# Substitutions in a nanobody designed against a coiled coil protein

The target is a coiled coil domain-containing protein from Candidatus Accumulibacter aalborgensis.

Target sequence: MSTRRDEYIEKMKLQLDDVNAKMSALEAKAQEAKAGAHEKYQAEMAKLREQSQLAIAKLDELRAAGEDSWETMVAEMEKLRDAFIRSFHYFKSQI

Starting nanobody, numbered sequentially along the chain: QVQLQESGGGLVQAGGSLRLSCAASGTIVSINTSGWYRQAPGKERELVAGIYIYGLTYYADSVKGRFTISRDNAKNTVYLQMNSLKPEDTAVYYCAVGKGITGRSERDFDYWGQGTQVTVSS

Backbone model:
């Protein structure tokens, strides 16, 4: 039987998996940029990769936490997820 | 299907170094997370080090500062550089990779190597 913790972790993992699966297509579009925009777009891709890694690492830290302590990490987890996902959609809309 | 082949294990004196390699072959799908685990006789298998899809690494406390995980995506190969080896590092070392983005838990890894023995003598 699934717990609230198990359900939260699975939902968060699915959200991160979904956006990360789309990162290759975004990088391909960024590579098609004219020379004048190329450095800017590669910097944005690097920022997105770092944001993704921070969210992934926080999720794994939350998964490693015990049943009695995982909820204390939810606020930061959601902040990192939101920063990554919002940055992804914003950059995708600009290119 | 992915096949993993570990190499680089062996016998070494305390204080020495070894570099483990793990080459992936076969029908390659997206490999997003990679790691090294170890199991000493009579103990549960434990995480040693991992590397996420974009290169962020993490380590067991017992190996921090001594071991370095790295990856060469062009060769589909993951490495573990082991320095300042201690007798307590003696174990069978397993390479593991997964299609998902998460790590640290054995469930995150879909494919496992057969292991390579590392023995550190005093």
């Amino acid at each position: 039987m699934s717990t609230r913790r198990d359900e939260y972790i699975e939902k968060m993992k699915l959200q991160l998996d979904d956006v990360n699966a789309k990162m290759s297509a975004l990088e391909a579009k960024a590579q098609e940029a004219k020379a004048g925009a190329h450095e800017k777009y590669q910097a944005e891709m690097a920022k997105l990769r770092e944001q993704s890694q921070l969210a992934i690492a926080k999720l794994d830290e939350l998964r490693a936490a015990g049943e009695d302590s995982w909820e204390t990490m939810v606020a930061e987890m959601e902040k990192l997820r939101d920063a990554f996902i919002r940055s992804f959609h914003y950059f995708k809309s600009q290119i | 299907q992915v096949q993993l082949q570990e190499s680089g294990g062996g016998l070494v004196q305390a204080g020495g170094s070894l570099r483990l390699s793990c080459a992936a072959s076969g029908t390659i799908v997206s490999i997003n997370t990679s790691g090294w685990y170890r199991q000493a006789p009579g103990k549960e298998r434990e995480l040693v080090a991992g590397i996420y899809i974009y290169g962020l690494t993490y380590y067991a406390d017992s190996v921090k500062g001594r071991f370095t995980i790295s990856r060469d995506n062009a060769k589909n190969t993951v490495y573990l550089q082991m320095n300042s080896l201690k007798p307590e590092d003696t174990a069978v070392y397993y390479c593991a990779v997964g299609k998902g983005i998460t790590g640290r838990s054995e469930r995150d890894f879909d494919y496992w190597g057969q292991g390579t023995q590392v023995t550190v003598s005093s």

All structures and binding outcomes here are predictions drawn from modeled interfaces, not measurements.

## Step 1: V29F/T102V

V29F/T102V ranks far worse than the reference, the best design so far, which is initially the starting nanobody. Val29 in CDR1 has no stable target contact, whereas Thr102 in CDR3 rests against the target's Lys13, Leu59 and Asp60. One substitution adds bulk and the other removes a hydroxyl, but the variant cannot be placed reliably on the target, and either could be responsible. Neither is kept.

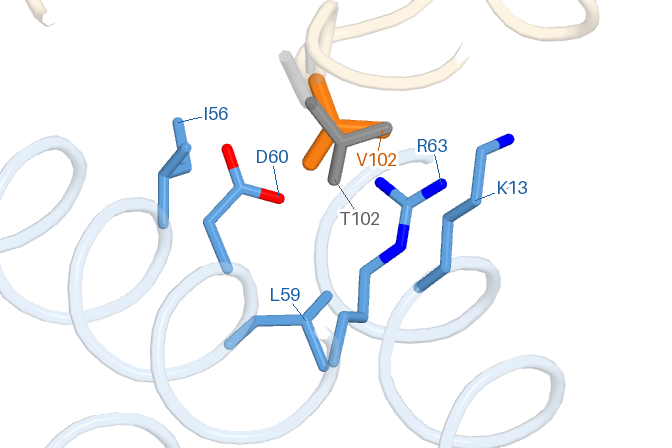
T102V near target Lys13, Leu59 and Asp60, with the old side chain gray, the new one orange and target residues blue. Throughout, dashed lines are the polar contacts of just the one model drawn; the description keeps to bonds found in a majority of the models.

## Step 2: L56V/R104L

L56V/R104L is predicted to be highly damaging and is discarded. In the reference, Leu56 in CDR2 lies against target Gln53 and hydrogen-bonds to it through the backbone, while Arg104 in CDR3 contacts target Asp60. Valine shortens the first side chain, and leucine removes a positive charge beside an acid. Both are plausible costs, although no dependable binding geometry emerges to confirm them.

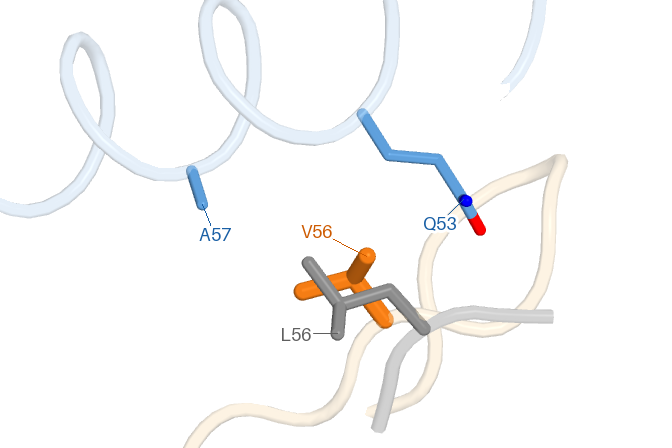
L56V with target Gln53 and Ala57.

## Step 3: I53R/G100S

With I53R/G100S, predicted affinity increases, and the variant becomes the reference. Ile53 in CDR2 only grazes target Ile56, but arginine hydrogen-bonds to target Ser24 and the backbone of Asn20. Ser100 in CDR3 brushes target Lys13, where glycine had no lasting contact.

The nanobody also shifts. Its Tyr54 gains a hydrogen bond to target Glu27 and its Leu56 settles against target Ile56 and Ala57, while contacts from Tyr52, Tyr54 and Ile101 to target Ala57, Ser52 and Leu16, respectively, disappear. The benefit may reflect either substitution or this wider rearrangement.

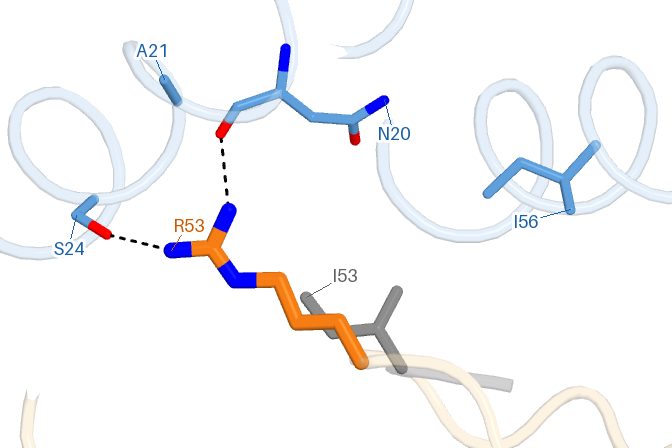
I53R with target Asn20, Ser24 and Ile56.

## Step 4: Y52R/G55S

The CDR2 pair Y52R/G55S is computed to be favorable and is carried forward. Tyr52 contacts target Ile56 and hydrogen-bonds to Asp60 and Arg63. Arginine retains the Ile56 contact and forms a salt bridge with Asp60, which may outweigh its proximity to the like-charged Arg63. Ser55 loses glycine's backbone hydrogen bond to target Gln53.

Elsewhere, the nanobody's Ser100 and Ile101 backbone gain hydrogen bonds to target Asp17, while its Arg53 gives up those to Asn20 and Ser24.

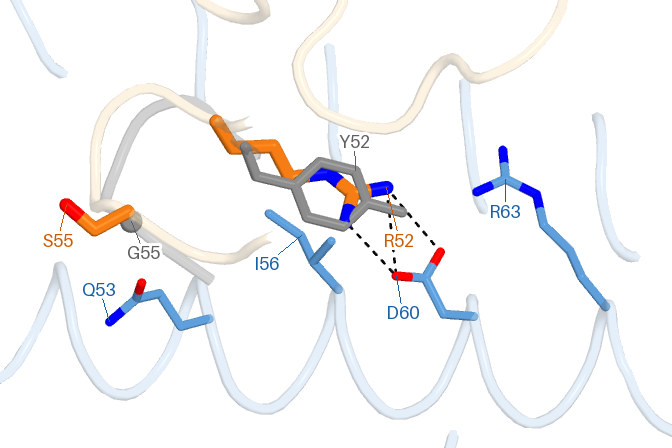
Y52R/G55S with target Gln53, Ile56, Asp60 and Arg63.

## Step 5: D108S

Predicted affinity decreases sharply with D108S, so aspartate stays. Asp108 in CDR3, initially paired with target Arg63, forms a salt bridge with target Lys13 in the current reference. Neutral serine makes no persistent contact, and a new backbone hydrogen bond from the nanobody's Tyr54 to target Gln53 does not compensate. This single substitution suggests that the charge pair is an important anchor.

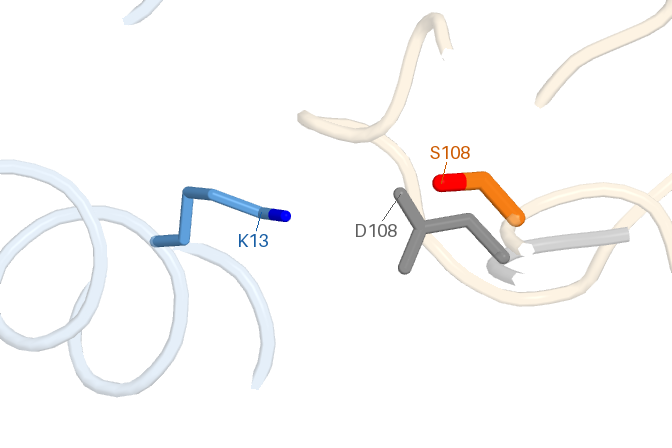
D108S with target Lys13.

## Step 6: Y54Q/D108A

Y54Q/D108A ranks far below the reference and is dropped. Tyr54 in CDR2 spans the target's Met23, Glu27, Arg49 and Gln53 and hydrogen-bonds to Glu27. Glutamine lacks that broad aromatic face, and alanine at 108 cannot pair with target Lys13. The modeled complex is too uncertain to interpret, and loss of Asp108 alone might account for the decline.

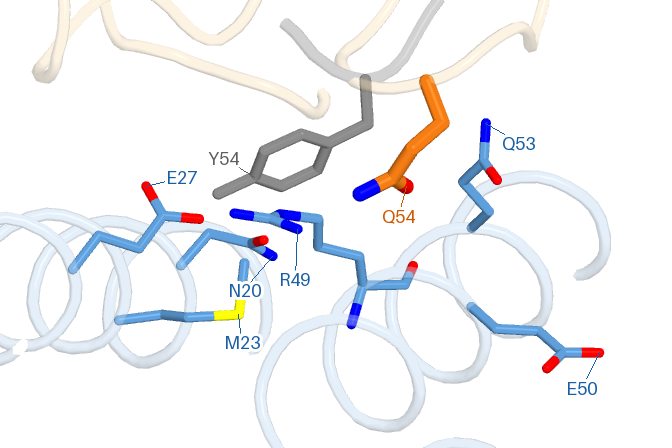
Y54Q with target Met23, Glu27, Arg49 and Gln53.

## Step 7: I101H/R104K

The CDR3 pair I101H/R104K is computed to be unfavorable and is not retained. Histidine preserves the backbone hydrogen bond to target Asp17 and the contact with Asn20, but loses isoleucine's hydrophobic contact with target Ile56. Lys104 lies against target Asp60 and Arg63 without arginine's salt bridge to Asp60. Between them, the nanobody's Thr102 trades target Lys13 and Leu59 for Ile56. Any of these changes could contribute.

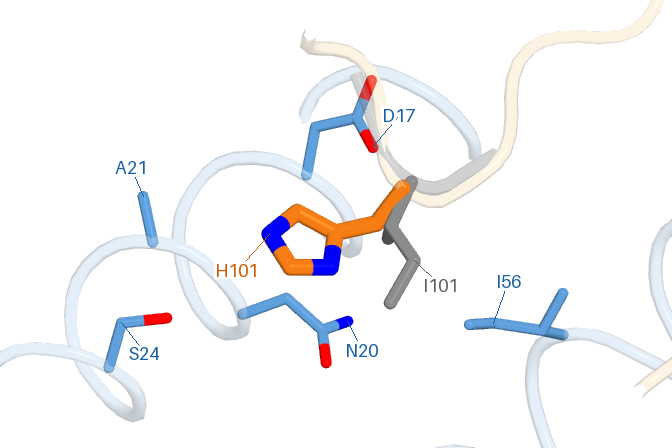
I101H with target Asp17, Asn20 and Ile56.

## Step 8: L56F/D108G

L56F/D108G is predicted to be severely damaging, and the reference stands. The nanobody's Leu56 fits against target Ile56 and Ala57, where phenylalanine would need more room, while glycine at 108 removes the partner of target Lys13. No reliable arrangement is found. Because losing Asp108 is already costly, this step says little about phenylalanine itself.

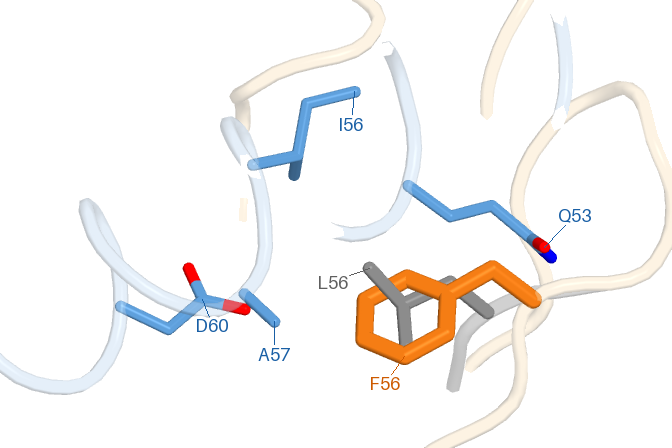
L56F with target Gln53, Ile56 and Ala57.

## Step 9: R52Y

The reversion R52Y ranks much worse, so arginine remains. Tyrosine still contacts target Ile56, but offers Asp60 a neutral hydrogen bond in place of a salt bridge. The nanobody's Thr102 again exchanges target Lys13 and Leu59 for Ile56. New bonds from its Arg53 to target Glu27 and its Tyr54 backbone to Gln53 do not offset the loss, suggesting that the charge pair at 52 matters considerably.

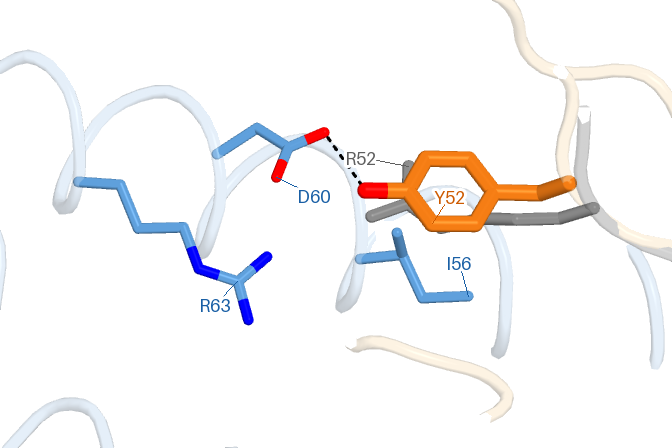
R52Y with target Ile56, Asp60 and Arg63.

## Step 10: S55G

The reversion S55G is predicted to be advantageous and enters the reference. Serine makes only glancing contact with target Gln53, whereas glycine restores the backbone hydrogen bond, and neighboring Tyr54 gains one to the same residue. Glycine's conformational freedom probably lets CDR2 approach the helix more closely. Together with step 9, this points to Arg52 as the source of the gain in step 4.

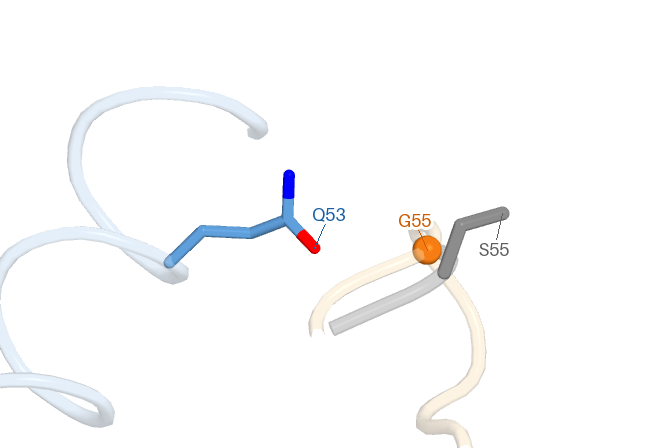
S55G with target Gln53.

## Step 11: R52K/T102Y

R52K/T102Y causes a large decrease in predicted affinity and is set aside. Lys52 loses the salt bridge to target Asp60 and scarcely reaches Ile56. Thr102 in the reference contacts target Lys13, Leu16, Asp17 and Leu59, hydrogen-bonding to Asp17 and, through its backbone, to Arg63. Tyrosine gives up these bonds, lying against Lys13, Leu59 and Asp60 and hydrogen-bonding to Asp60. The nanobody's Ile101 gains contact with target Leu16 and Asp17, evidently too little to compensate.

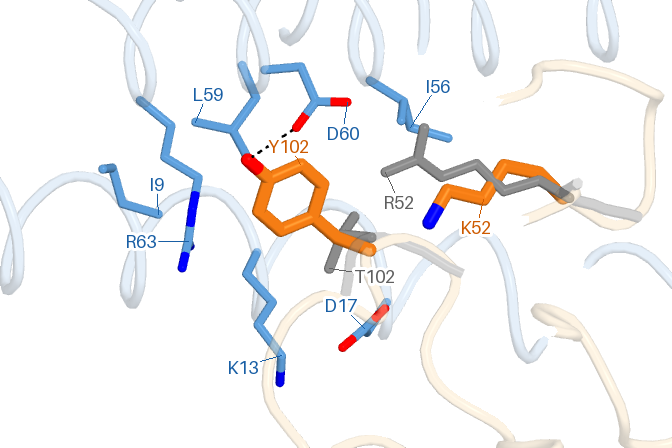
R52K/T102Y with target Lys13, Asp17, Ile56, Leu59, Asp60 and Arg63.

## Step 12: G55Q/S100D

G55Q/S100D is computed to be strongly unfavorable and is not adopted. Gln55 loses glycine's backbone hydrogen bond to target Gln53, and the adjacent Leu56 loses its own. Ser100 hydrogen-bonds to both target Lys13 and Asp17; aspartate forms a salt bridge with the former but brings negative charge against the latter. A neutral hydroxyl may better suit these opposite charges, though the CDR2 disruption could also explain the outcome.

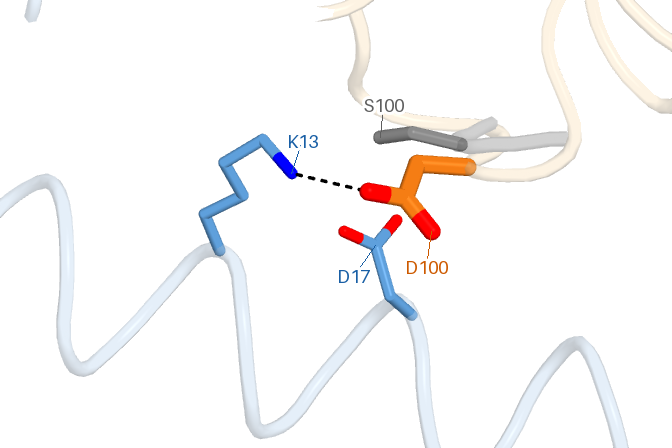
S100D with target Lys13 and Asp17.

## Step 13: R52K

On its own, R52K ranks worse than the reference, which is unchanged. Lysine keeps the positive charge but sustains neither the contact with target Ile56 nor the salt bridge to Asp60. Arginine's longer reach and flat guanidinium group therefore seem to matter. The decline is smaller than in step 11, implying that T102Y adds a cost in that combination.

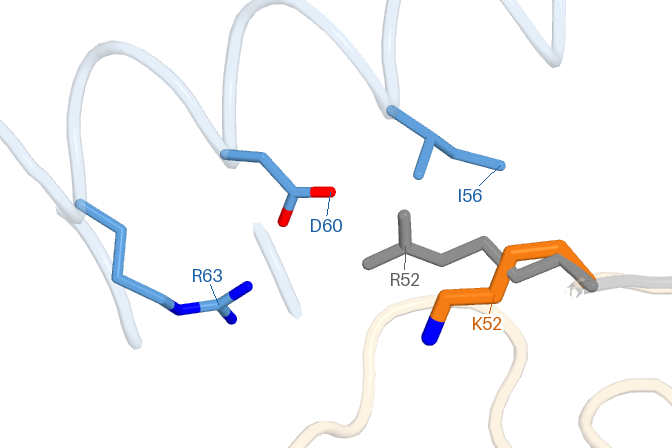
R52K with target Ile56, Asp60 and Arg63.

## Step 14: I28T/T102W

I28T/T102W ranks better and becomes the reference. Position 28 in CDR1 has no stable target contact as either residue. Trp102 gives up threonine's hydrogen bonds but extends across the target's Ile9, Lys13, Leu59, Asp60 and Arg63. The nanobody's Ile101 takes over contact with target Leu16 and Asp17, and its Arg52 is no longer close to Arg63.

The indole reaches target Ile9, which tyrosine did not, and this wider nonpolar coverage is a likely explanation. A contribution from I28T cannot be excluded.

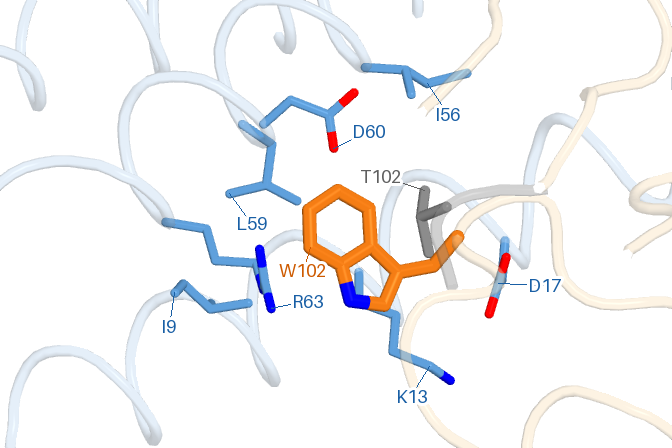
T102W with target Ile9, Lys13, Leu59, Asp60 and Arg63.

## Step 15: R53E/R104K

Predicted affinity decreases steeply with R53E/R104K, and both arginines stay. The nanobody's Arg53 now only skims target Ser24 and Glu27, but glutamate would put negative charge near that acid. Lys104 may also forfeit the salt bridge to target Asp60, as in step 7. Both explanations are tentative, since the variant yields no trustworthy complex.

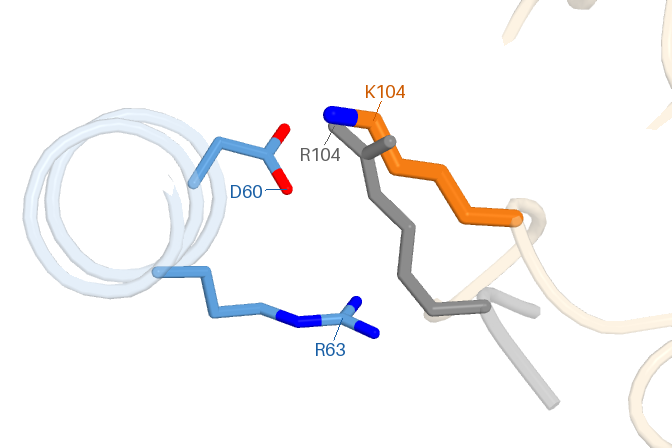
R104K with target Asp60 and Arg63.

## Step 16: R52Y/R53I

Restoring the starting residues with R52Y/R53I is predicted to be very damaging, and the reference is retained. Tyr52 again replaces the salt bridge to target Asp60 with a hydrogen bond, while Ile53 only brushes target Asn20 and Ile56. The nanobody's Tyr54 also loses target Met23 and Glu27. Arg53 may help position its neighbor, although R52Y alone was already very costly.

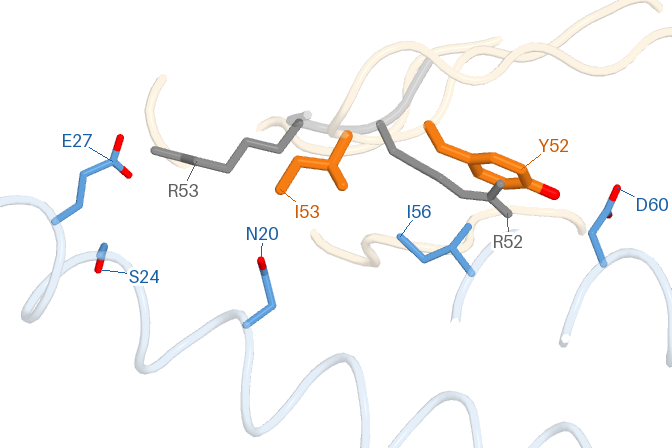
R52Y/R53I with target Asn20, Glu27, Ile56 and Asp60.

## Step 17: R52F/R104L

R52F/R104L ranks far worse and is discarded. Both nanobody arginines form salt bridges with target Asp60, and neither hydrophobic replacement can do so. The binding geometry becomes uncertain, consistent with a need for positive charge around this acid, though the separate costs are unresolved.

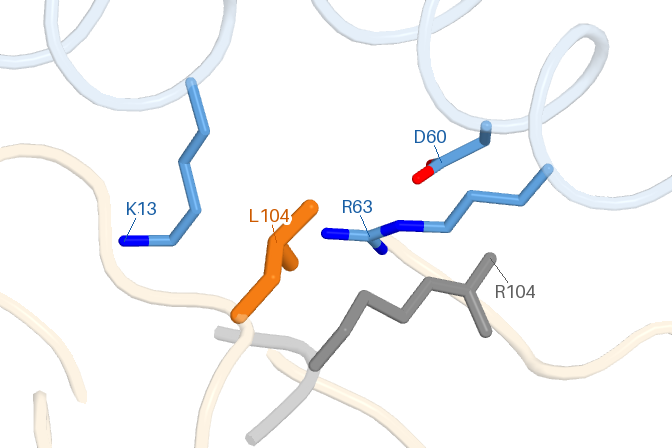
R104L with target Lys13, Asp60 and Arg63.

## Step 18: N32F/R104N

N32F/R104N is computed to be markedly unfavorable and is not kept. Asn32 in CDR1 lightly contacts target Asn20 and Ala21, whereas phenylalanine finds no stable partner. The short, neutral Asn104 hardly reaches target Asp60 and Arg63, and the salt bridge disappears. The nanobody's Arg53 gains hydrogen bonds to target Asn20 and Ser24, but Tyr54 loses packing with Glu27 and Trp102 with Asp60. Weakened engagement of Asp60 is a plausible cause, though neither substitution is isolated.

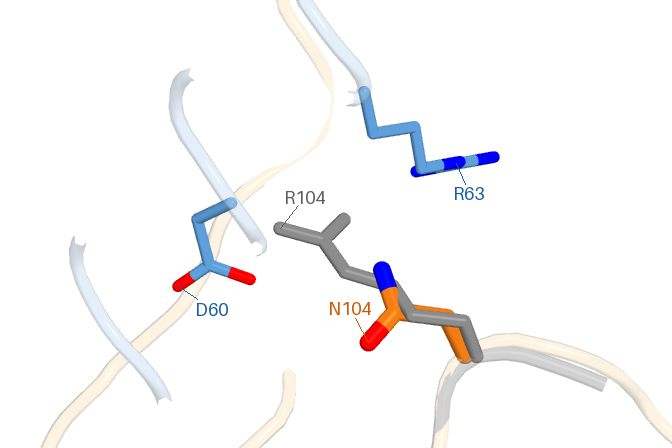
R104N with target Asp60 and Arg63.

## The resulting design

The best design overall is that of step 14, I28T/Y52R/I53R/G100S/T102W. It ranks far better than the starting nanobody, and its interface is predicted with confidence.

Final sequence: QVQLQESGGGLVQAGGSLRLSCAASGTTVSINTSGWYRQAPGKERELVAGIRRYGLTYYADSVKGRFTISRDNAKNTVYLQMNSLKPEDTAVYYCAVGKSIWGRSERDFDYWGQGTQVTVSS

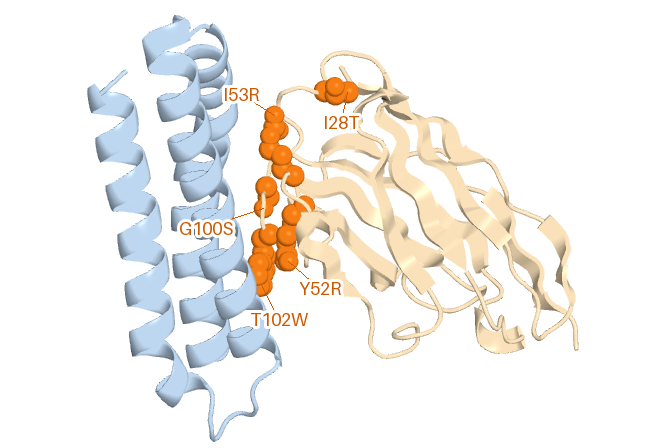
The whole final complex, with the target pale blue, the nanobody pale orange and side chains that differ from the start as orange spheres.

## What the target wants from a binder

The predictions favor charges matched to this helical surface: arginine at nanobody position 52 for target Asp60, and aspartate at 108 for target Lys13. Single substitutions support both. Arg104 also pairs with Asp60, and every variant replacing it ranks worse, although it is never changed alone.

Around these anchors, the models favor broad nonpolar coverage. The nanobody's Trp102 reaches target Ile9 and Leu59, its Ile101 meets Leu16 and Ile56, its Leu56 covers Ile56 and Ala57, and its Tyr54 spans Met23 to Gln53 while hydrogen-bonding to Glu27. A small hydroxyl at 100 suits target Asp17, and arginine at 53 accompanies a gain despite little final contact. These preferences rest on paired substitutions and are less certain, whereas glycine at 55 is directly favored over serine, apparently because it permits backbone bonding to target Gln53.

The predictions argue against lysine or aromatic residues at 52, neutral residues at 108 and added bulk at 55. More tentatively, they disfavor replacing Arg104 or placing acids at 53 and 100, near the target's own Glu27 and Asp17.